The target is a DUF5680 domain-containing protein from Yersiniaceae.

Target sequence: MDNHQLAQFIVAAKKATYASQDDNFSQRPLLPGSKYLTFEKPPFFYCDTYFGMSNFAGQEVVYYQDIPIWSMCYRGGVISAENTHNIYVFLRKALMSVPLFAPFRGIPFLCEGELQYLNKYVGDIENFSGEEYINQNADLVYRLTYIGGLLS

Starting nanobody binder, numbered sequentially: QVQLVESGGGSVQAGGSLRLSCAASGYSSSLAAMGWFRQAPGKEREGVAALWIESGSTYYADSVKGRFTVSLDNAKNTVYLQMNSLKPEDTALYYCAAYIEYQEPGSPPDLKFYWGQGTQVTVSA

The predicted pose of the binder on its target:
Amino acid sequence: MDNHQLAQFIVAAKKATYASQDDNFSQRPLLPGSKYLTFEKPPFFYCDTYFGMSNFAGQEVVYYQDIPIWSMCYRGGVISAENTHNIYVFLRKALMSVPLFAPFRGIPFLCEGELQYLNKYVGDIENFSGEEYINQNADLVYRLTYIGGLLS
Amino acid sequence: QVQLVESGGGSVQAGGSLRLSCAASGYSSSLAAMGWFRQAPGKEREGVAALWIESGSTYYADSVKGRFTVSLDNAKNTVYLQMNSLKPEDTALYYCAAYIEYQEPGSPPDLKFYWGQGTQVTVSA
């Protein structure tokens, strides 16, 4: 298993789980009060466990042959309650364009109408951290911080 | 007051080249990223290219990869967009964009987005 195979799997998993935002996969929470999304393409398995809605936190884990090999933790949400729906619709568009070279969050830069998405990170699939932002006109309306990498 | 001054637009035949410039000034905080987006008549704005200041990393939309190059002169806080092999589909109003990070002690950083008035690029068949 190499980093290219891992990146391909992560991209597939994120697109599959984001397309299934309405819980077309697992409905049973892994932890009380959490949401739990999975994607499998043996020998790889992906899960995402998170809490909250407009402000949320969670963790993604990738397993290879039942051994956890990669993880990403995240914390984020909207800055104000106004326009929350449109912000998350736009965020989903950015996340659906997750790039193979940086399979952490969304496309590095996206604009639509008054909304702009920026994904700023350091490192690579082995060890990374970053932040993603959405601005409406000039003002920041959404922020998320993430960190992750390979497990051993 | 944040100012973004674009230049370098104009008319060119298909296959030609243009170089856009955008100088950013009027801020006392960190410039986090600069880039370009464009809007053709009757179409939505789209991101064209971006450059992250601290890492030097770049991003390009699929429609311009291999033809456009974004670069930065850090000393002048000026971003450039070199546009080669231009096509009629590249005709649009091109806007410079800047993300400026404002950091206060004890607070999460704030990020403001600014754009210029745009510079017209017209590519004739």

Every structure here is computed, and every binding outcome is a prediction from those models, not a measurement.

## Candidate 1

Q: Binder W52 in CDR2 packs against target P108 and L118 through K120, while binder F113 in CDR3 rests on target Q116 and N135. If I introduce W52Y+F113H, does predicted binding go down?

A: Yes, it drops sharply, and no reliable complex emerges. Both rings shrink and become more polar, but their effects cannot be separated.

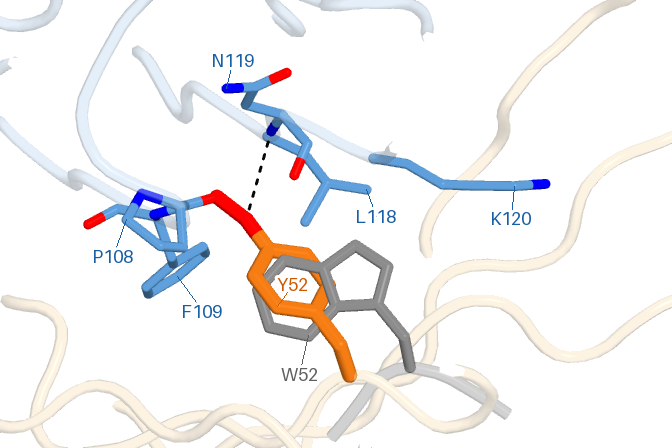
W52Y near target P108, L118 and K120, with the old side chain gray, the new one orange and target residues blue. Throughout, dashed lines are the polar contacts of just the one model drawn; the text follows the consensus of the predictions, so the two can differ.

## Candidate 2

Q: Binder A33 in CDR1 grazes target L118. In CDR3, Y99 contacts target F109 and L118, and L111 contacts target Y133 and L140. Is A33D+Y99L+L111F harmful or helpful?

A: Very harmful, the prediction suggests, with the binder's placement uncertain. Putting a charge beside greasy target L118 is one possible cost.

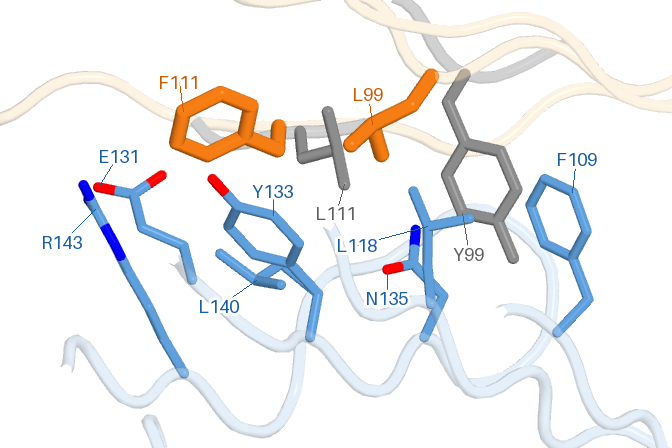
L111F and Y99L near target F109, L118, Y133 and L140.

## Candidate 3

Q: Binder Y59 in CDR2 covers target I107, P108 and F109, and binder Y99 also meets target F109. What's the binding verdict on Y59F+Y99M?

A: Unfavorable: much weaker predicted binding, without a dependable structure. Both replacements are hydrophobic, so greasiness alone seems insufficient here.

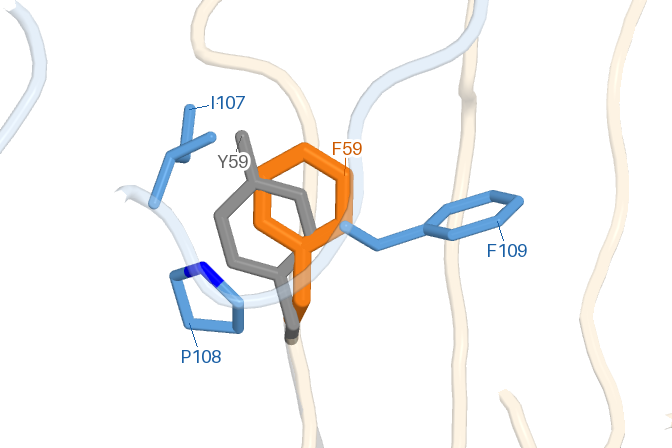
Y59F, laid onto the earlier design's pose, near target I107, P108 and F109.

## Candidate 4

Q: Besides Y59 on that hydrophobic patch, the binder has CDR3 P108 brushing target R143 and K112 forming a salt bridge with target D139. Does Y59V+P108E+K112L weaken the interaction?

A: Yes, the modeled interaction weakens and its geometry is unresolved. Losing the ring or the salt bridge could contribute.

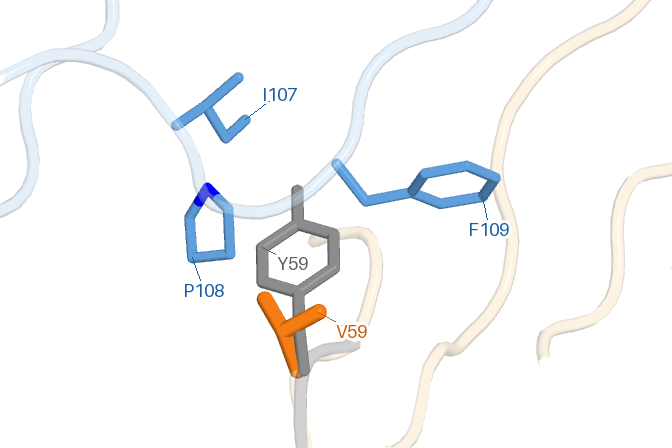
Y59V, laid onto the earlier design's pose, near target I107, P108 and F109.

## Candidate 5

Q: Binder E54 in CDR2 has no lasting partner, while binder L111 packs on target Y133 and L140 and hydrogen-bonds through its backbone to target N135. Does E54G+L111I hold the target more firmly than the working design?

A: No, about as firmly in the model, so neither mutation is kept. G54 stays unengaged, and I111 preserves those contacts, probably because it matches leucine's size and greasiness.

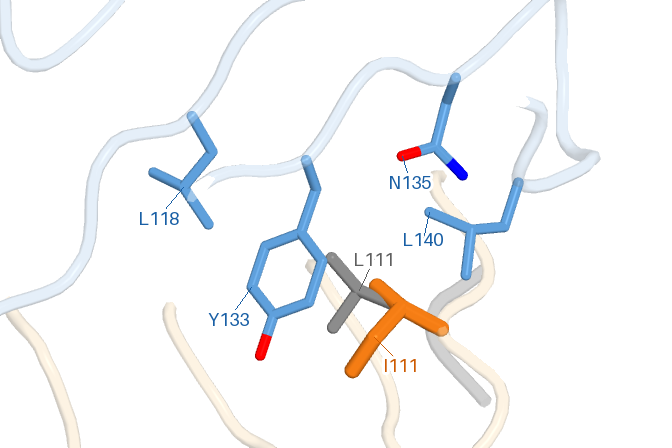
L111I near target Y133, N135 and L140.

## Candidate 6

Q: In CDR3, binder E101 and K112 form salt bridges with target K120 and D139, respectively. Is E101Q+K112R neutral for binding?

A: No, it is predicted to be beneficial, and both mutations enter the working design. Q101 hydrogen-bonds to target K120, and R112 keeps the bridge to target D139. Arginine's broader charged tip may help, though these contacts do not clearly explain the gain.

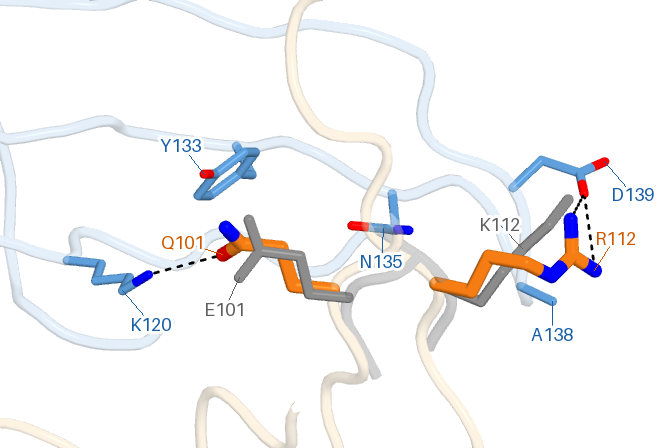
K112R and E101Q near target K120 and D139.

## Candidate 7

Q: Binder S57 in CDR2 makes no consistent contact, and binder L111 lies against target Y133. If I introduce S57F+L111T, does binding go down?

A: Yes, predicted binding falls steeply, with no convincing arrangement of the pair. Small, polar threonine may cover target Y133 poorly, but it is not tested alone.

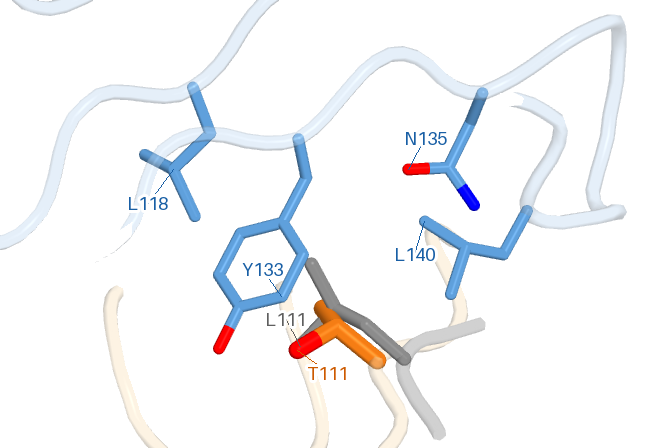
L111T near target L118, Y133 and L140.

## Candidate 8

Q: Along CDR3, binder D110 skims target L140, binder L111 meets target Y133, and binder F113 meets target Q116 and N135. Is D110P+L111F+F113A harmful or helpful?

A: Apparently very harmful, and the model cannot settle the complex. This stretch makes backbone hydrogen bonds to target N135 and A138, which a stiffened or repacked loop might disturb.

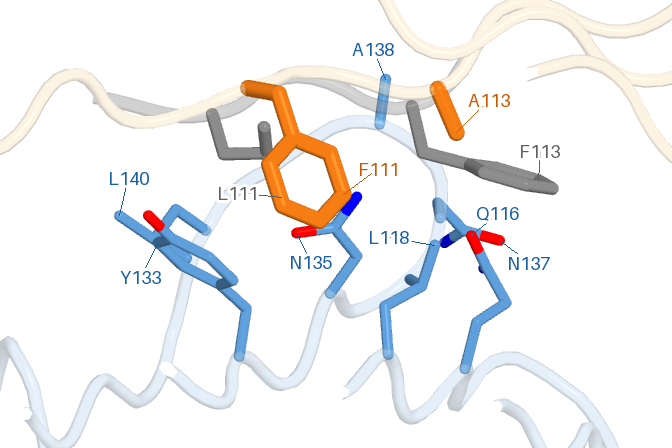
L111F and F113A near target Q116, Y133 and N135.

## Candidate 9

Q: Binder E54 and D110 only graze target K120 and L140, respectively. What's the verdict on E54T+D110P?

A: Unfavorable: far weaker computed binding and no trustworthy placement. Such light contacts do not explain the loss. Proline, also present in candidate 8, may distort CDR3.

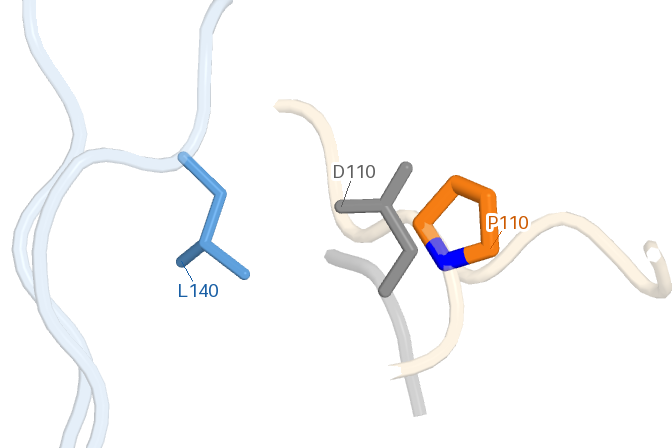
D110P near target L140.

## Candidate 10

Q: Binder Q101 hydrogen-bonds to target K120, and binder R112 pairs with target D139. Does Q101E+R112Y weaken the interaction?

A: Yes, greatly in the prediction, leaving the docking unclear. The starting design already accommodates E101, so suspicion falls on the uncharged ring replacing arginine.

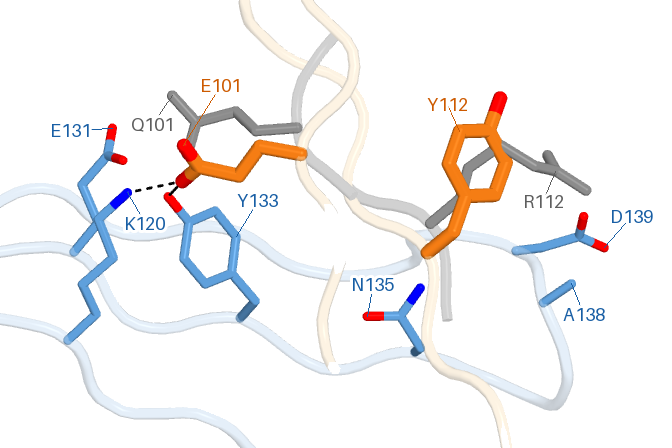
Q101E and R112Y near target K120 and D139.

## Candidate 11

Q: Binder Y99 packs against target F109 and L118, while binder R112 supplies the charge opposite target D139. I'm curious whether Y99H+R112Q grips more firmly than the working design.

A: No, much less firmly according to the model, which finds no secure fit. Histidine offers less hydrophobic surface and glutamine cannot form a salt bridge, so either could matter.

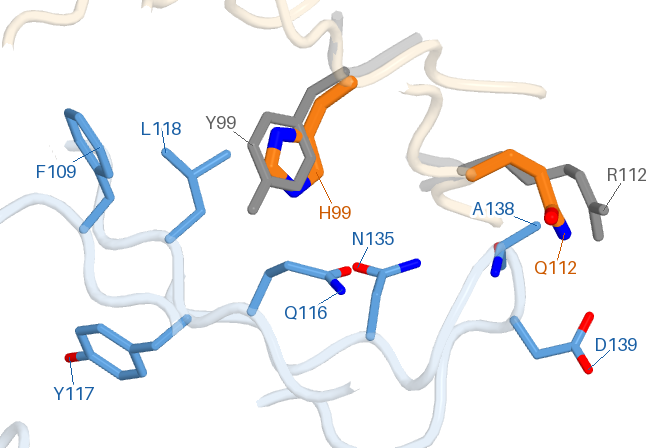
Y99H and R112Q near target F109, L118 and D139.

## Candidate 12

Q: Binder W52 spans target P108, L118 and K120 and hydrogen-bonds to the backbone of target N119. Binder L111 sits on target Y133. Is W52L+L111F a neutral change?

A: No, it is predicted to be highly detrimental, with no clear binding mode. L111F now appears in three weakened candidates, hinting that a ring is too bulky there.

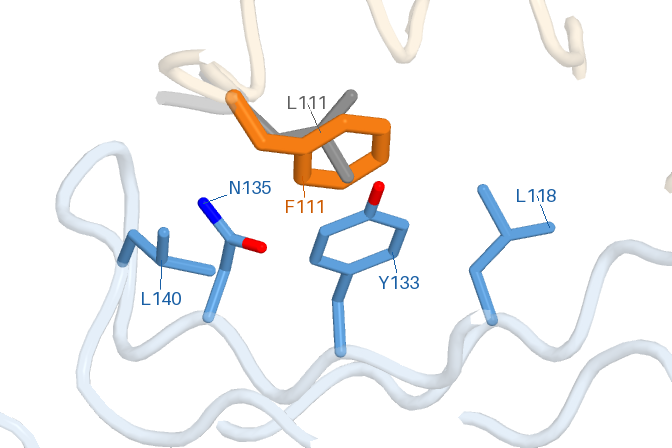
L111F near target L118, Y133 and L140.

## Candidate 13

Q: Binder S57 lacks a steady partner, binder Q101 hydrogen-bonds to target K120, and binder F113 rests on target Q116 and N135. If I introduce S57F+Q101E+F113T, does binding go down?

A: No, predicted binding goes up, and all three join the working design. F57 packs on target F101, I107 and P108. E101 regains its salt bridge with target K120 and hydrogen-bonds to target Y133. T113 hydrogen-bonds to target N135 and packs on target A138.

Nearby, binder Y59 trades target I107 for L110, and binder E44 no longer sits close to the like-charged target E112. A ring on a greasy patch and a hydroxyl among polar groups plausibly both help, though the credit cannot be divided. The presence of S57F here also points toward L111T as candidate 7's problem.

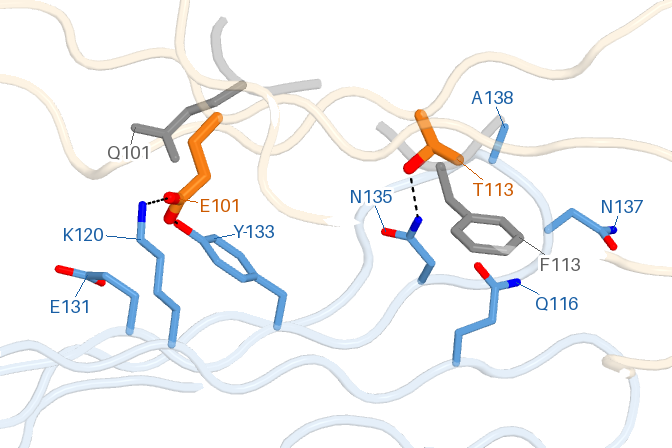
F113T and Q101E near target K120, Y133, N135 and A138.

## Candidate 14

Q: Binder A50 in CDR2 touches target F109, binder Y59 lies along target F109, L110 and C111, and binder P108 packs on target R143. Is A50T+Y59G+P108I harmful or helpful?

A: Very harmful, by prediction, and the complex is poorly defined. Glycine removes a broad packing surface, while threonine may crowd target F109.

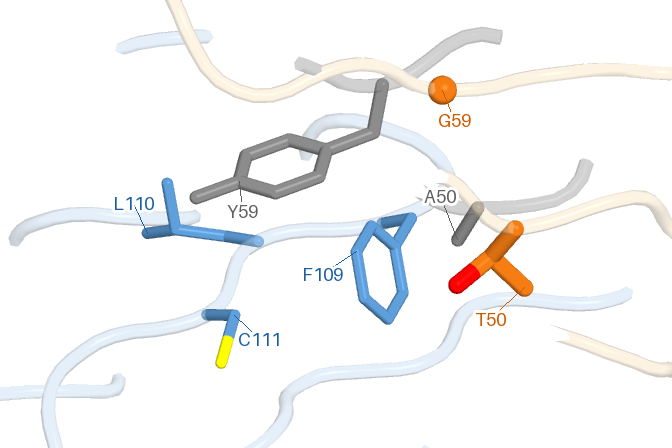
Y59G and A50T near target F109, L110 and C111.

## Candidate 15

Q: Binder W52 covers target P108 and L118 through K120, while binder P109 in CDR3 packs on target E131. What's the binding verdict on W52V+P109L?

A: Favorable: stronger predicted binding, so the working design takes both. V52 keeps only target P108 and L118. L109 adds packing on target Y133 and retains a backbone hydrogen bond to target R143. Binder S30 and T113 gain hydrogen bonds to target K120 and Q116, respectively.

Leucine's reach may outweigh the lost tryptophan contacts, or valine may let the loops settle closer. Either way, a ring at binder position 52 appears dispensable.

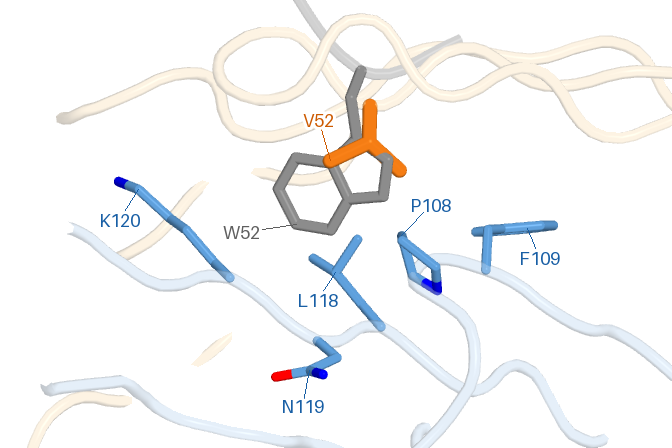
W52V near target P108, L118 and K120.

## Candidate 16

Q: Binder F57 packs on target I107, P108 and F109, while binder R112 now only brushes target N135, A138 and D139. Does F57L+R112S weaken the interaction?

A: Yes, the predicted interaction is much weaker. L57 touches target F101 and P108 but loses I107 and F109, and S112 no longer reaches target D139. The new hydrogen bonds from binder S30 and T113 also vanish. Reduced coverage of the hydrophobic patch may loosen the whole fit, although the missing charge could contribute.

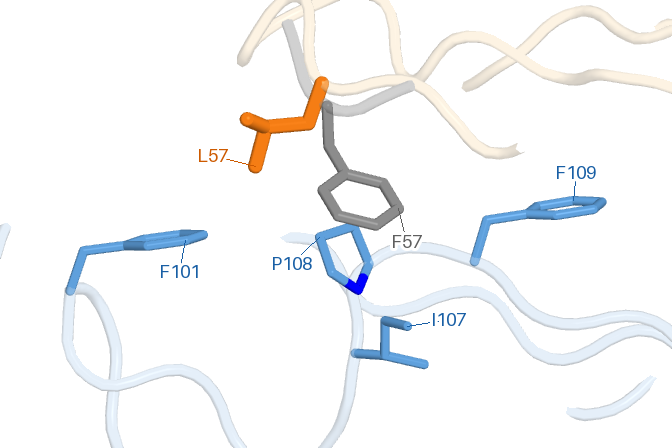
F57L near target F101, I107, P108 and F109.

## Candidate 17

Q: Binder A50 meets target F109, binder L109 meets target E131 and Y133, and binder L111 meets target L118 and Y133. Does A50P+L109F+L111T hold on more firmly than the working design?

A: No, far less firmly in the model, with no credible docking. Proline may strain the binder's strand, and both leucines against target Y133 are replaced at once.

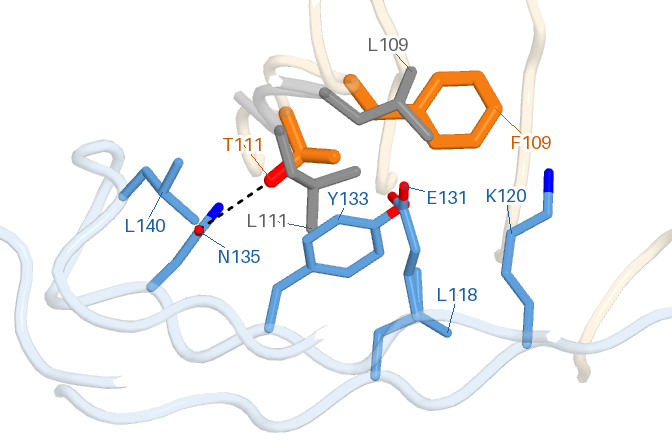
L109F and L111T near target L118, E131 and Y133.

## Candidate 18

Q: Binder F57 covers target I107 through F109, and binder L111 packs against target L118 and Y133. Is F57R+L111F neutral for binding?

A: No, it is predicted to be severely detrimental, and the orientation is uncertain. Arginine brings charge to a greasy surface, and phenylalanine may again crowd position 111.

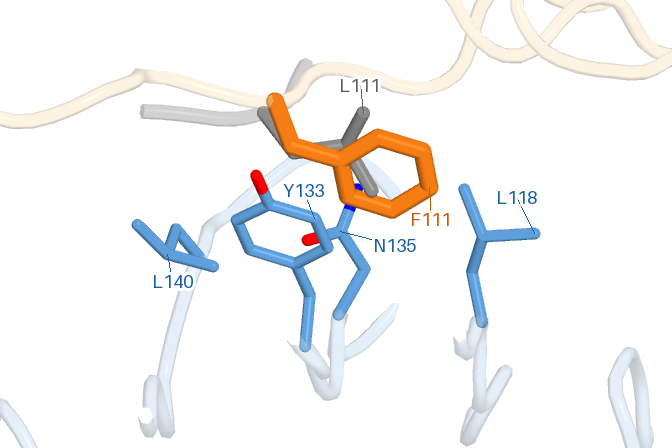
L111F near target L118, Y133 and L140.

## What this target wants

The best design is candidate 15, carrying W52V+S57F+P109L+K112R+F113T, with E101 restored. Its modeled interface is confident, and its predicted binding is far stronger than the start's.

Final sequence: QVQLVESGGGSVQAGGSLRLSCAASGYSSSLAAMGWFRQAPGKEREGVAALVIESGFTYYADSVKGRFTVSLDNAKNTVYLQMNSLKPEDTALYYCAAYIEYQEPGSPLDLRTYWGQGTQVTVSA

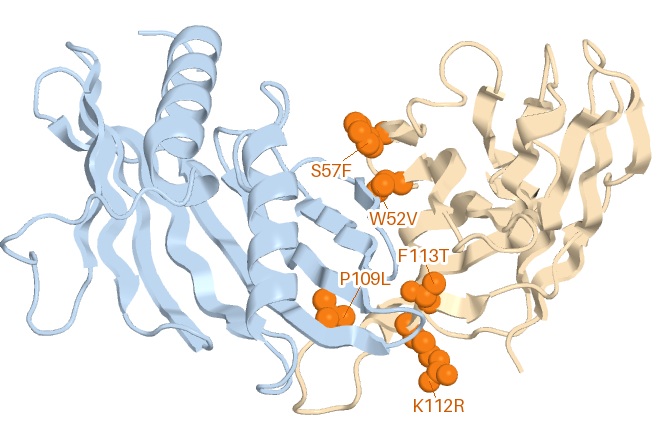
The final complex, with the target pale blue, the binder pale orange and side chains that differ from the start as orange spheres.

The predictions favor hydrophobic coverage of target I107 through C111 and L118, using aromatic binder F57, Y59 and Y99 alongside small A50 and V52. Against target Y133 they favor aliphatic side chains: leucine at binder 109 and 111, where isoleucine also appears tolerated.

Polar partners complete the interface. Binder E101 pairs with target K120 and Y133, binder T113 hydrogen-bonds to target Q116 and N135, and the CDR3 backbone bonds to target N135, A138 and R143. A positive residue at binder 112, near target D139, seems worth keeping despite its light final contact.

The predictions discourage replacing binder Y59 or Y99, shrinking or charging F57, placing proline at 110, and putting phenylalanine or threonine at 111. Because every candidate combines mutations, each of these preferences remains an inference.